Side-chain requirements of a minibinder for a Leptospiraceae NUDIX hydrolase

An arginine on a strand of the target, flanked closely by acidic residues, was the most distinctive feature of the site examined here. The target was a NUDIX hydrolase from a Leptospiraceae bacterium, possibly a single domain of it, and the binder was a helical minibinder of 90 residues. All structures were computed, and every effect on binding was a judgement drawn from a modelled interface rather than a measurement.

Target sequence: MAPGFFQITLKVFLVNADRDLLVLRDAKQQCGDLPGGRLDPGEIYQPFTRSIERELREELGTRWKYRLIDTQQPCFVFPHFIQESDSEALGLAFRAEYLSGDLTLSDEHDRMEWVSLSDYDPRGYFPAYLVDAVLEFQKSYASGLRNGYEAD

Starting binder sequence: GEEAKRRYMKRVAKNLITSLRQELKRGDMDSEAFEEFKSELEDFLEKLRENPSFEELKDELFKIIEQLAKRSKFPDYYKYLLKRAKRKLR

Predicted structure:
């Protein structure tokens, strides 16, 4: 059996000072989504930060400030699915902190919400292939808060 | 706390204006309805800045979302949002 072929997608877990997570809604599929997306051709040869910054600029605009957290490696990896191409992907999870400013949605999304990390249930809003990633982040974030300093 | 709930209400109102703008751009909301709801949300944001009663602010926000649920092409989204807002602001 030949090795599998998988796309790479980056997803950004953007958290604000109230410990809320930014969730989006895919305008075409009408389901939960996170900022981010597939690597463009050639991007595998550059730091993830450049790809993350491109996705955040494209999807949330340029009139806001954020801080990327531990961008050397993803927080975790997860199985993902690309609906456009009906294909499997490897998801790479990254964390960012919202600092200030106005988010401006691209045409890809028609909603945005801030949801509490401590009691949000992604089931019923996110597609099944993203539910576990959101739950994993909630679990990982809760563990870090018990052992560390909360971001300002 | 009350300050966190006020920040939440402010975020919801601003994000609703974004949602209305996206609906208008896609042709899913007519311009008269858009201007009506946008005006109500802008008035709400001004009242929030003036620090009126929390219960009155909460009730006003719920009424706006309820009207969106009745009149929008996406009633399920606004019903979902209302449920979450009621839980957050209880």
């Amino acid at each position: 059996m030949a090795p599998g072929f998988f796309q790479i997608t980056l997803k950004v877990f953007l958290v604000n000072a109230d410990r809320d997570l930014l969730v989006l809604r895919d305008a075409k599929q009408q389901c939960g989504d996170l900022p981010g997306g597939r690597l463009d051709p050639g991007e595998i040869y550059q730091p993830f930060t450049r790809s993350i910054e491109r996705e955040l600029r494209e999807e949330l605009g340029t009139r806001w400030k954020y801080r990327l957290i531990d961008t050397q490696q993803p927080c975790f990896v997860f199985p993902h699915f690309i609906q456009e191409s009906d294909s499997e992907a490897l998801g790479l999870a990254f964390r960012a902190e919202y600092l200030s400013g106005d988010l401006t949605l691209s045409d890809e999304h028609d909603r945005m919400e801030w949801v509490s990390l401590s009691d949000y249930d992604p089931r019923g809003y996110f597609p099944a292939y993203l539910v576990d990633a959101v739950l994993e982040f909630q679990k990982s974030y809760a563990s870090g808060l018990r052992n560390g300093y909360e971001a300002d | 706390g009350e300050e966190a709930k006020r920040r939440y209400m402010k975020r919801v109102a601003k994000n609703l204006i974004t949602s209305l703008r996206q609906e208008l751009k896609r042709g899913d909301m007519d311009s008269e309805a858009f201007e009506e709801f946008k005006s109500e949300l802008e008035d709400f944001l001004e009242k929030l800045r003036e620090n009126p009663s929390f219960e009155e602010l909460k009730d006003e926000l719920f009424k706006i979302i309820e009207q969106l649920a009745k009149r929008s092409k996406f009633p399920d989204y606004y019903k979902y949002l209302l449920k979450r807002a009621k839980r957050k602001l209880r």

In the starting model, the binder's S19, E23, Y77 and Y78 gathered around that arginine, target R111. The first helix of the binder ran along the strand carrying it, while the fourth reached target E113, V115 and Y125. Each variant was made from, and compared with, the best design so far, termed the reference.

The first mutation, S19N in the binder's first helix, tended to worsen predicted binding. The serine had rested against target R111, and the asparagine kept this contact while adding a hydrogen bond to the backbone of target M112. However, the binder shifted, and its R7 and R11 lost their salt bridges to target D18 as its N15 moved from target M112 towards E113 and W114. These exchanges did not clearly account for the decline. The starting design remained the reference.

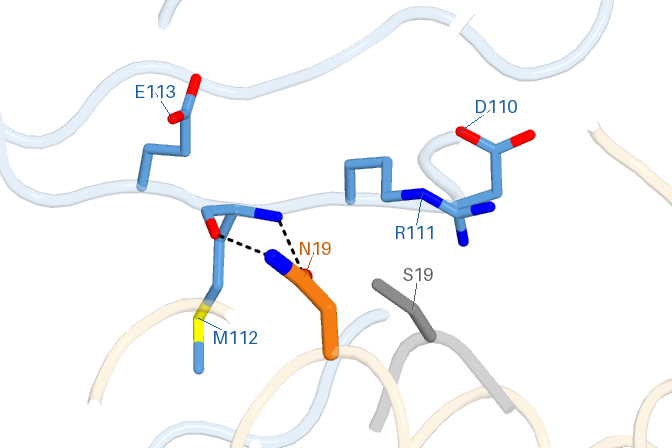
Binder mutation S19N beside target D110, R111, M112 and E113, with the old side chain in gray, the new one in orange and target residues in blue. Throughout, dashed lines are the polar contacts of just the one model drawn; the discussion ignores those that don't recur across predictions.

Against the target, E23D, a turn further along the same helix, made for a better predicted binder. Both glutamate and aspartate formed a salt bridge with target R111, but aspartate is shorter by a methylene group. The binder settled into a new position, giving up the salt bridges to target D18 while its R11 came to lie against target V115 and S116. The shorter acid may have allowed a better seating of the helix along the strand. E23D was carried forward as the new reference.

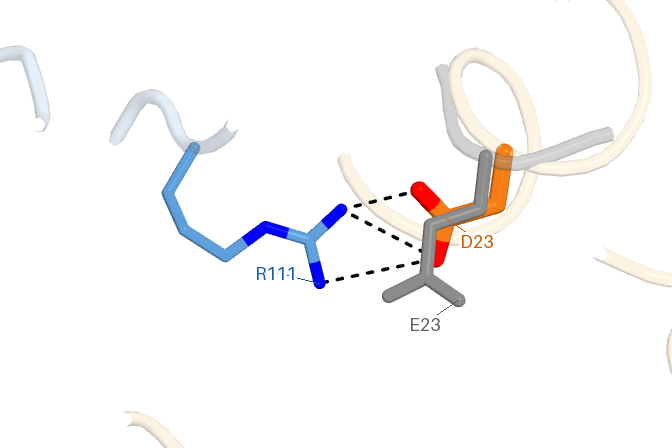
Binder mutation E23D near target R111, with the old binder superposed on the new pose.

Carrying Y77F in its fourth helix, the binder was essentially unchanged in predicted binding. The tyrosine had lain against target R25, R111 and Y125 and hydrogen-bonded to target E113. Phenylalanine touched the same residues without the hydrogen bond, which suggested that the ring mattered more than its hydroxyl. The reference kept its tyrosine.

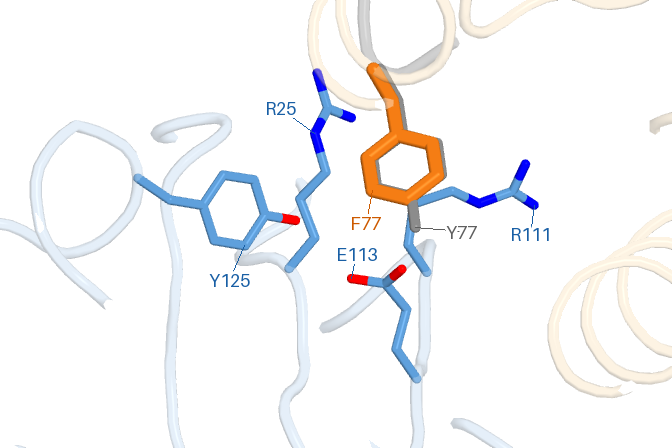
Binder mutation Y77F among target R25, R111, E113 and Y125.

The computed outcome for R11G, in the binder's first helix, was a large loss. The arginine had formed a salt bridge with target D20 and extended across target V115 and S116, whereas the variant could not be placed reliably on the target. Glycine offers neither charge nor a side chain for packing, and it also tends to destabilise helices, so several causes may have combined. The mutation was discarded.

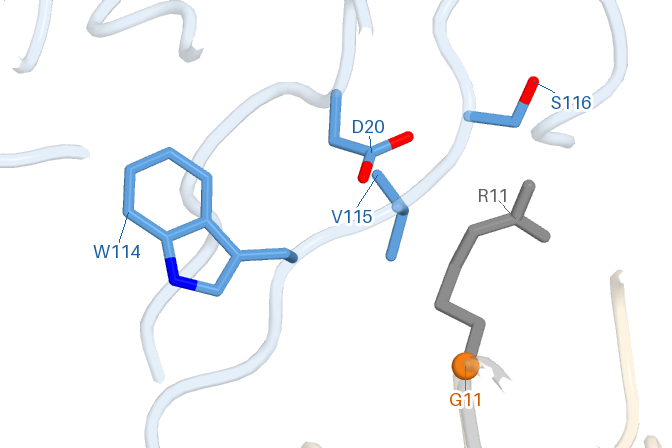
Binder mutation R11G near target D20, W114, V115 and S116, with the variant superposed on the earlier design's pose.

Predicted affinity fell sharply following R26T, also in the first helix. The arginine had donated a hydrogen bond to the backbone of H109 in a target loop. No dependable binding arrangement emerged with threonine, whose short, branched side chain probably could not span that distance. The reference was retained.

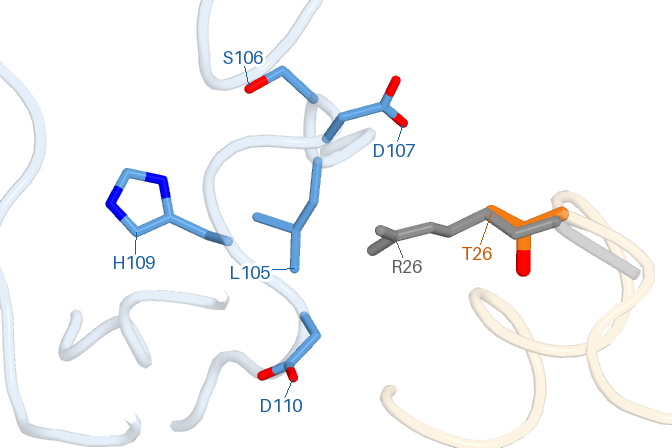
Binder mutation R26T near target L105, S106, D107, H109 and D110.

Next came F74M, in a binder loop, which greatly worsened modelled binding. The phenylalanine had pressed against target D110 and R111, whereas the methionine was left with a backbone hydrogen bond to R111. Binder Q22 and R26 also lost their hydrogen bonds to the backbone of target L103 and H109, respectively. A flexible side chain seemed a poor substitute for a flat ring beside the arginine, and F74 was kept.

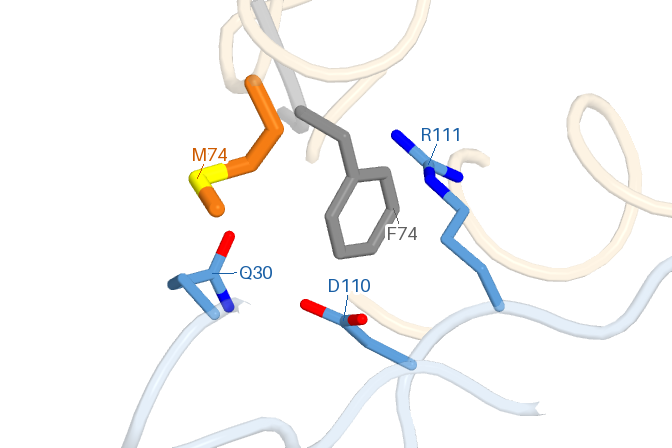
Binder mutation F74M beside target Q30, D110 and R111.

S19A made for a far weaker predicted binder. In the reference, the serine now hydrogen-bonded to the backbone of target M112. Alanine, lacking the hydroxyl, instead bonded through its own backbone to target R111. The binder shifted, separating its Q22 from target L103 and its F74 from target D110. A polar side chain at this position apparently helped to hold the helix in register, and the mutation was dropped.

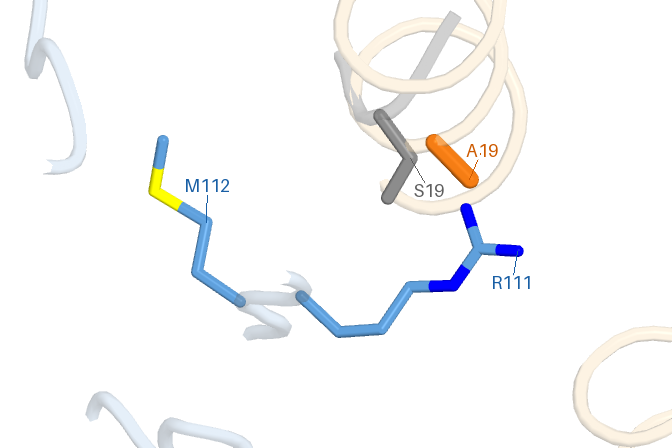
Binder mutation S19A beside target R111 and M112.

With Y80I in its fourth helix, the binder was impaired in predicted binding. The tyrosine had packed against target Y125, but isoleucine only grazed that residue and target R25. The shorter aliphatic group probably supplied too little surface to replace the contact between aromatic side chains. The reference stood.

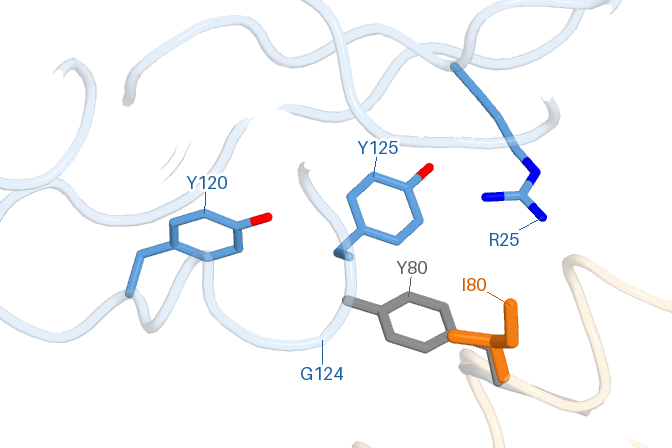
Binder mutation Y80I near target R25, Y120, G124 and Y125.

The modelled result of F74W was a large loss. Where phenylalanine had fitted against target D110 and R111, tryptophan yielded no trustworthy complex. Taken with the methionine variant, this suggested that the loop position needed a ring of suitable size, the indole perhaps being too bulky. Phenylalanine again remained.

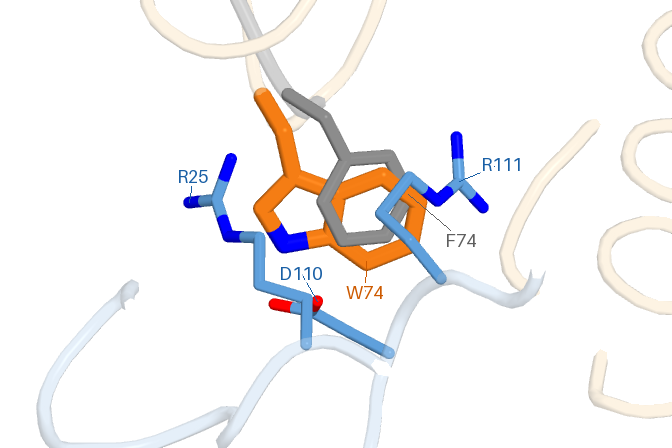
Binder mutation F74W near target R25, D110 and R111, with the variant superposed on the earlier design's pose.

Computed affinity decreased steeply following D23F. The aspartate had paired with target R111, and with phenylalanine the position of the binder became uncertain. Although aromatic rings can stack on arginine, this position appeared to call for a compact negative charge. The aspartate was preserved.

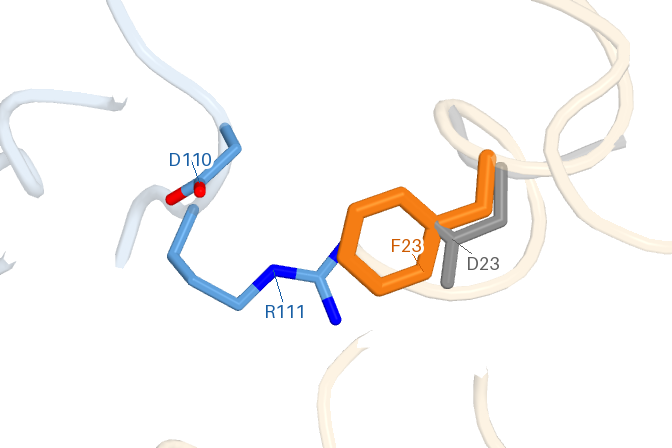
Binder mutation D23F near target D110 and R111, with the variant superposed on the earlier design's pose.

Another mutation, Y77R, severely weakened predicted binding. The tyrosine had contacted target R25, R111, E113 and Y125, but the arginine variant had no well-defined binding mode. Replacing a neutral ring with a positive charge beside the target's arginines plausibly caused repulsion that E113 could not offset. The reference was unchanged.

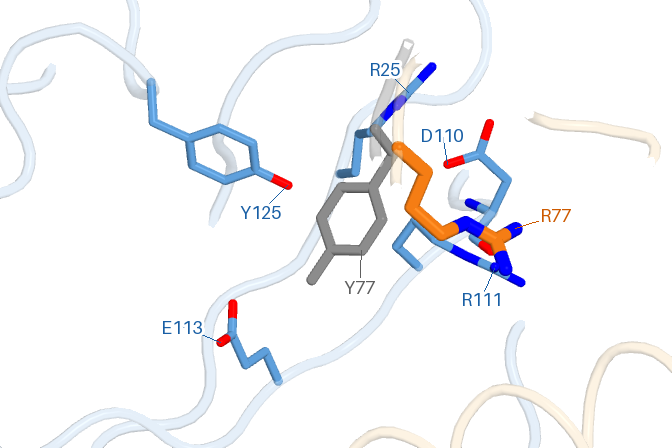
Binder mutation Y77R near target R25, D110, R111, E113 and Y125, with the variant superposed on the earlier design's pose.

Against the target, S19W gave a much poorer predicted binder. The serine's hydrogen bond to the backbone of target M112 implied a close approach of helix to strand, and the tryptophan variant could not be docked with confidence. There was probably no room for so large a group, and the mutation was set aside.

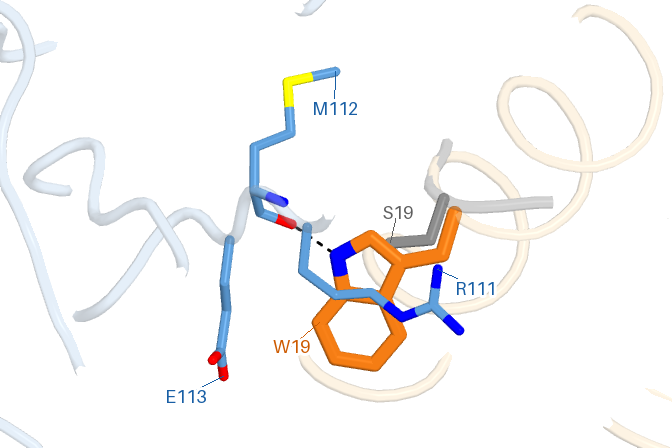
Binder mutation S19W beside target R111, M112 and E113.

Carrying R11H, the binder was heavily impaired in computed binding. Arginine had engaged target D20, V115 and S116, but no credible complex was obtained with histidine, which is shorter and mostly uncharged at neutral pH. Together with the glycine variant, this pointed to a need for reach and positive charge. R11 was retained.

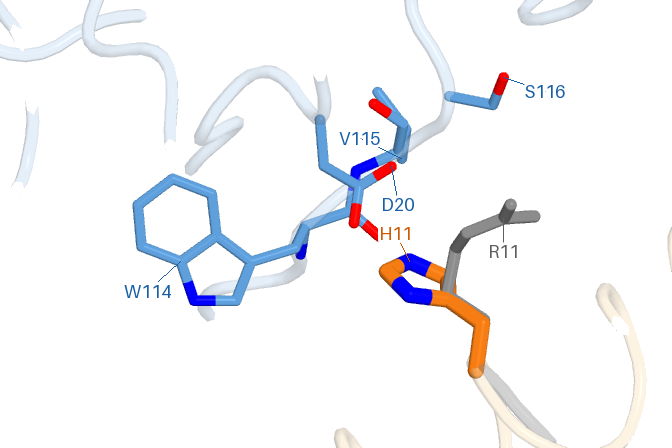
Binder mutation R11H near target D20, W114, V115 and S116, with the variant superposed on the earlier design's pose.

The predicted outcome for S19N, now made in the presence of D23, was a gain. Asparagine preserved the serine's hydrogen bond to the backbone of target M112 and added packing against target R111, while binder Q22 gained contact with M112. The same mutation had been unfavourable alongside E23, when it moved the binder. Here the helix stayed in place, suggesting that the aspartate had already positioned it to accommodate the amide. This variant became the reference.

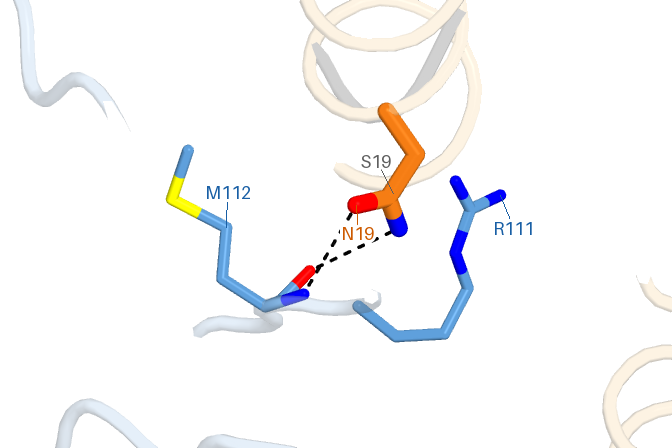
Binder mutation S19N beside target R111 and M112.

Expected affinity dropped greatly following Y77H. The tyrosine had lain against target R25 and R111 and hydrogen-bonded to E113, whereas histidine engaged only R111, through packing and a hydrogen bond. The binder shifted, and although its R11 regained the salt bridge to target D18, it left target V115 and S116. Since phenylalanine had been tolerated earlier, the smaller, more polar ring was a likelier cause than the missing hydroxyl. The mutation was not adopted.

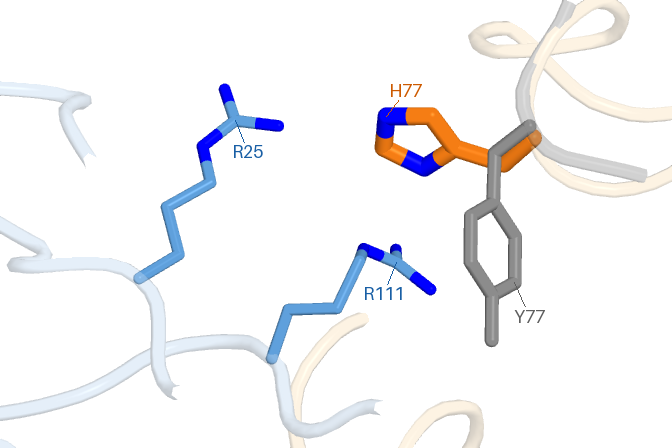
Binder mutation Y77H near target R25 and R111, with the old binder superposed on the new pose.

The best design therefore combined E23D and S19N. It was predicted to bind far better than the starting design, and its interface was modelled with confidence.

Final binder sequence: GEEAKRRYMKRVAKNLITNLRQDLKRGDMDSEAFEEFKSELEDFLEKLRENPSFEELKDELFKIIEQLAKRSKFPDYYKYLLKRAKRKLR

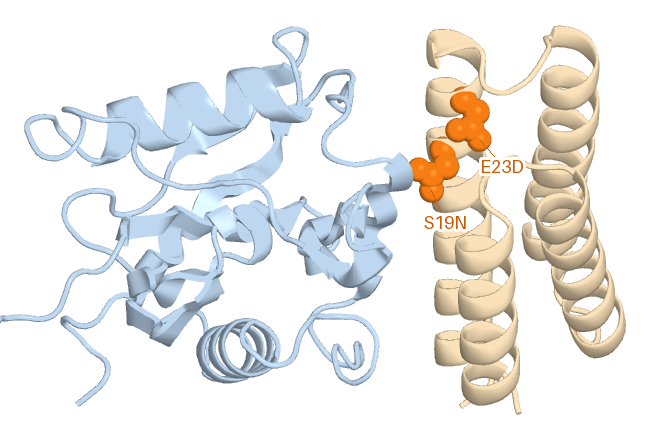
The final complex, with the target in pale blue, the binder in pale orange and the side chains that differ from the start as orange spheres.

Overall, the predictions favoured a binder that surrounded target R111 with complementary side chains. This meant a short acid at binder position 23 and a small hydrogen-bonding residue at 19 facing the target's M112 backbone, with asparagine preferred only once D23 was present. It also meant phenylalanine at 74 and either tyrosine or phenylalanine at 77. Farther out, the models favoured binder R11 reaching target D20, binder R26 reaching the backbone of the loop around target H109, and binder Y80 against target Y125. Binder N15, T18, Q22, Y78, R84 and K88 also made contacts but were not varied. The predictions disfavoured shortening either tested arginine, alanine at 19, bulky rings at 19 or 23, methionine or tryptophan at 74, arginine or histidine at 77, and isoleucine at 80.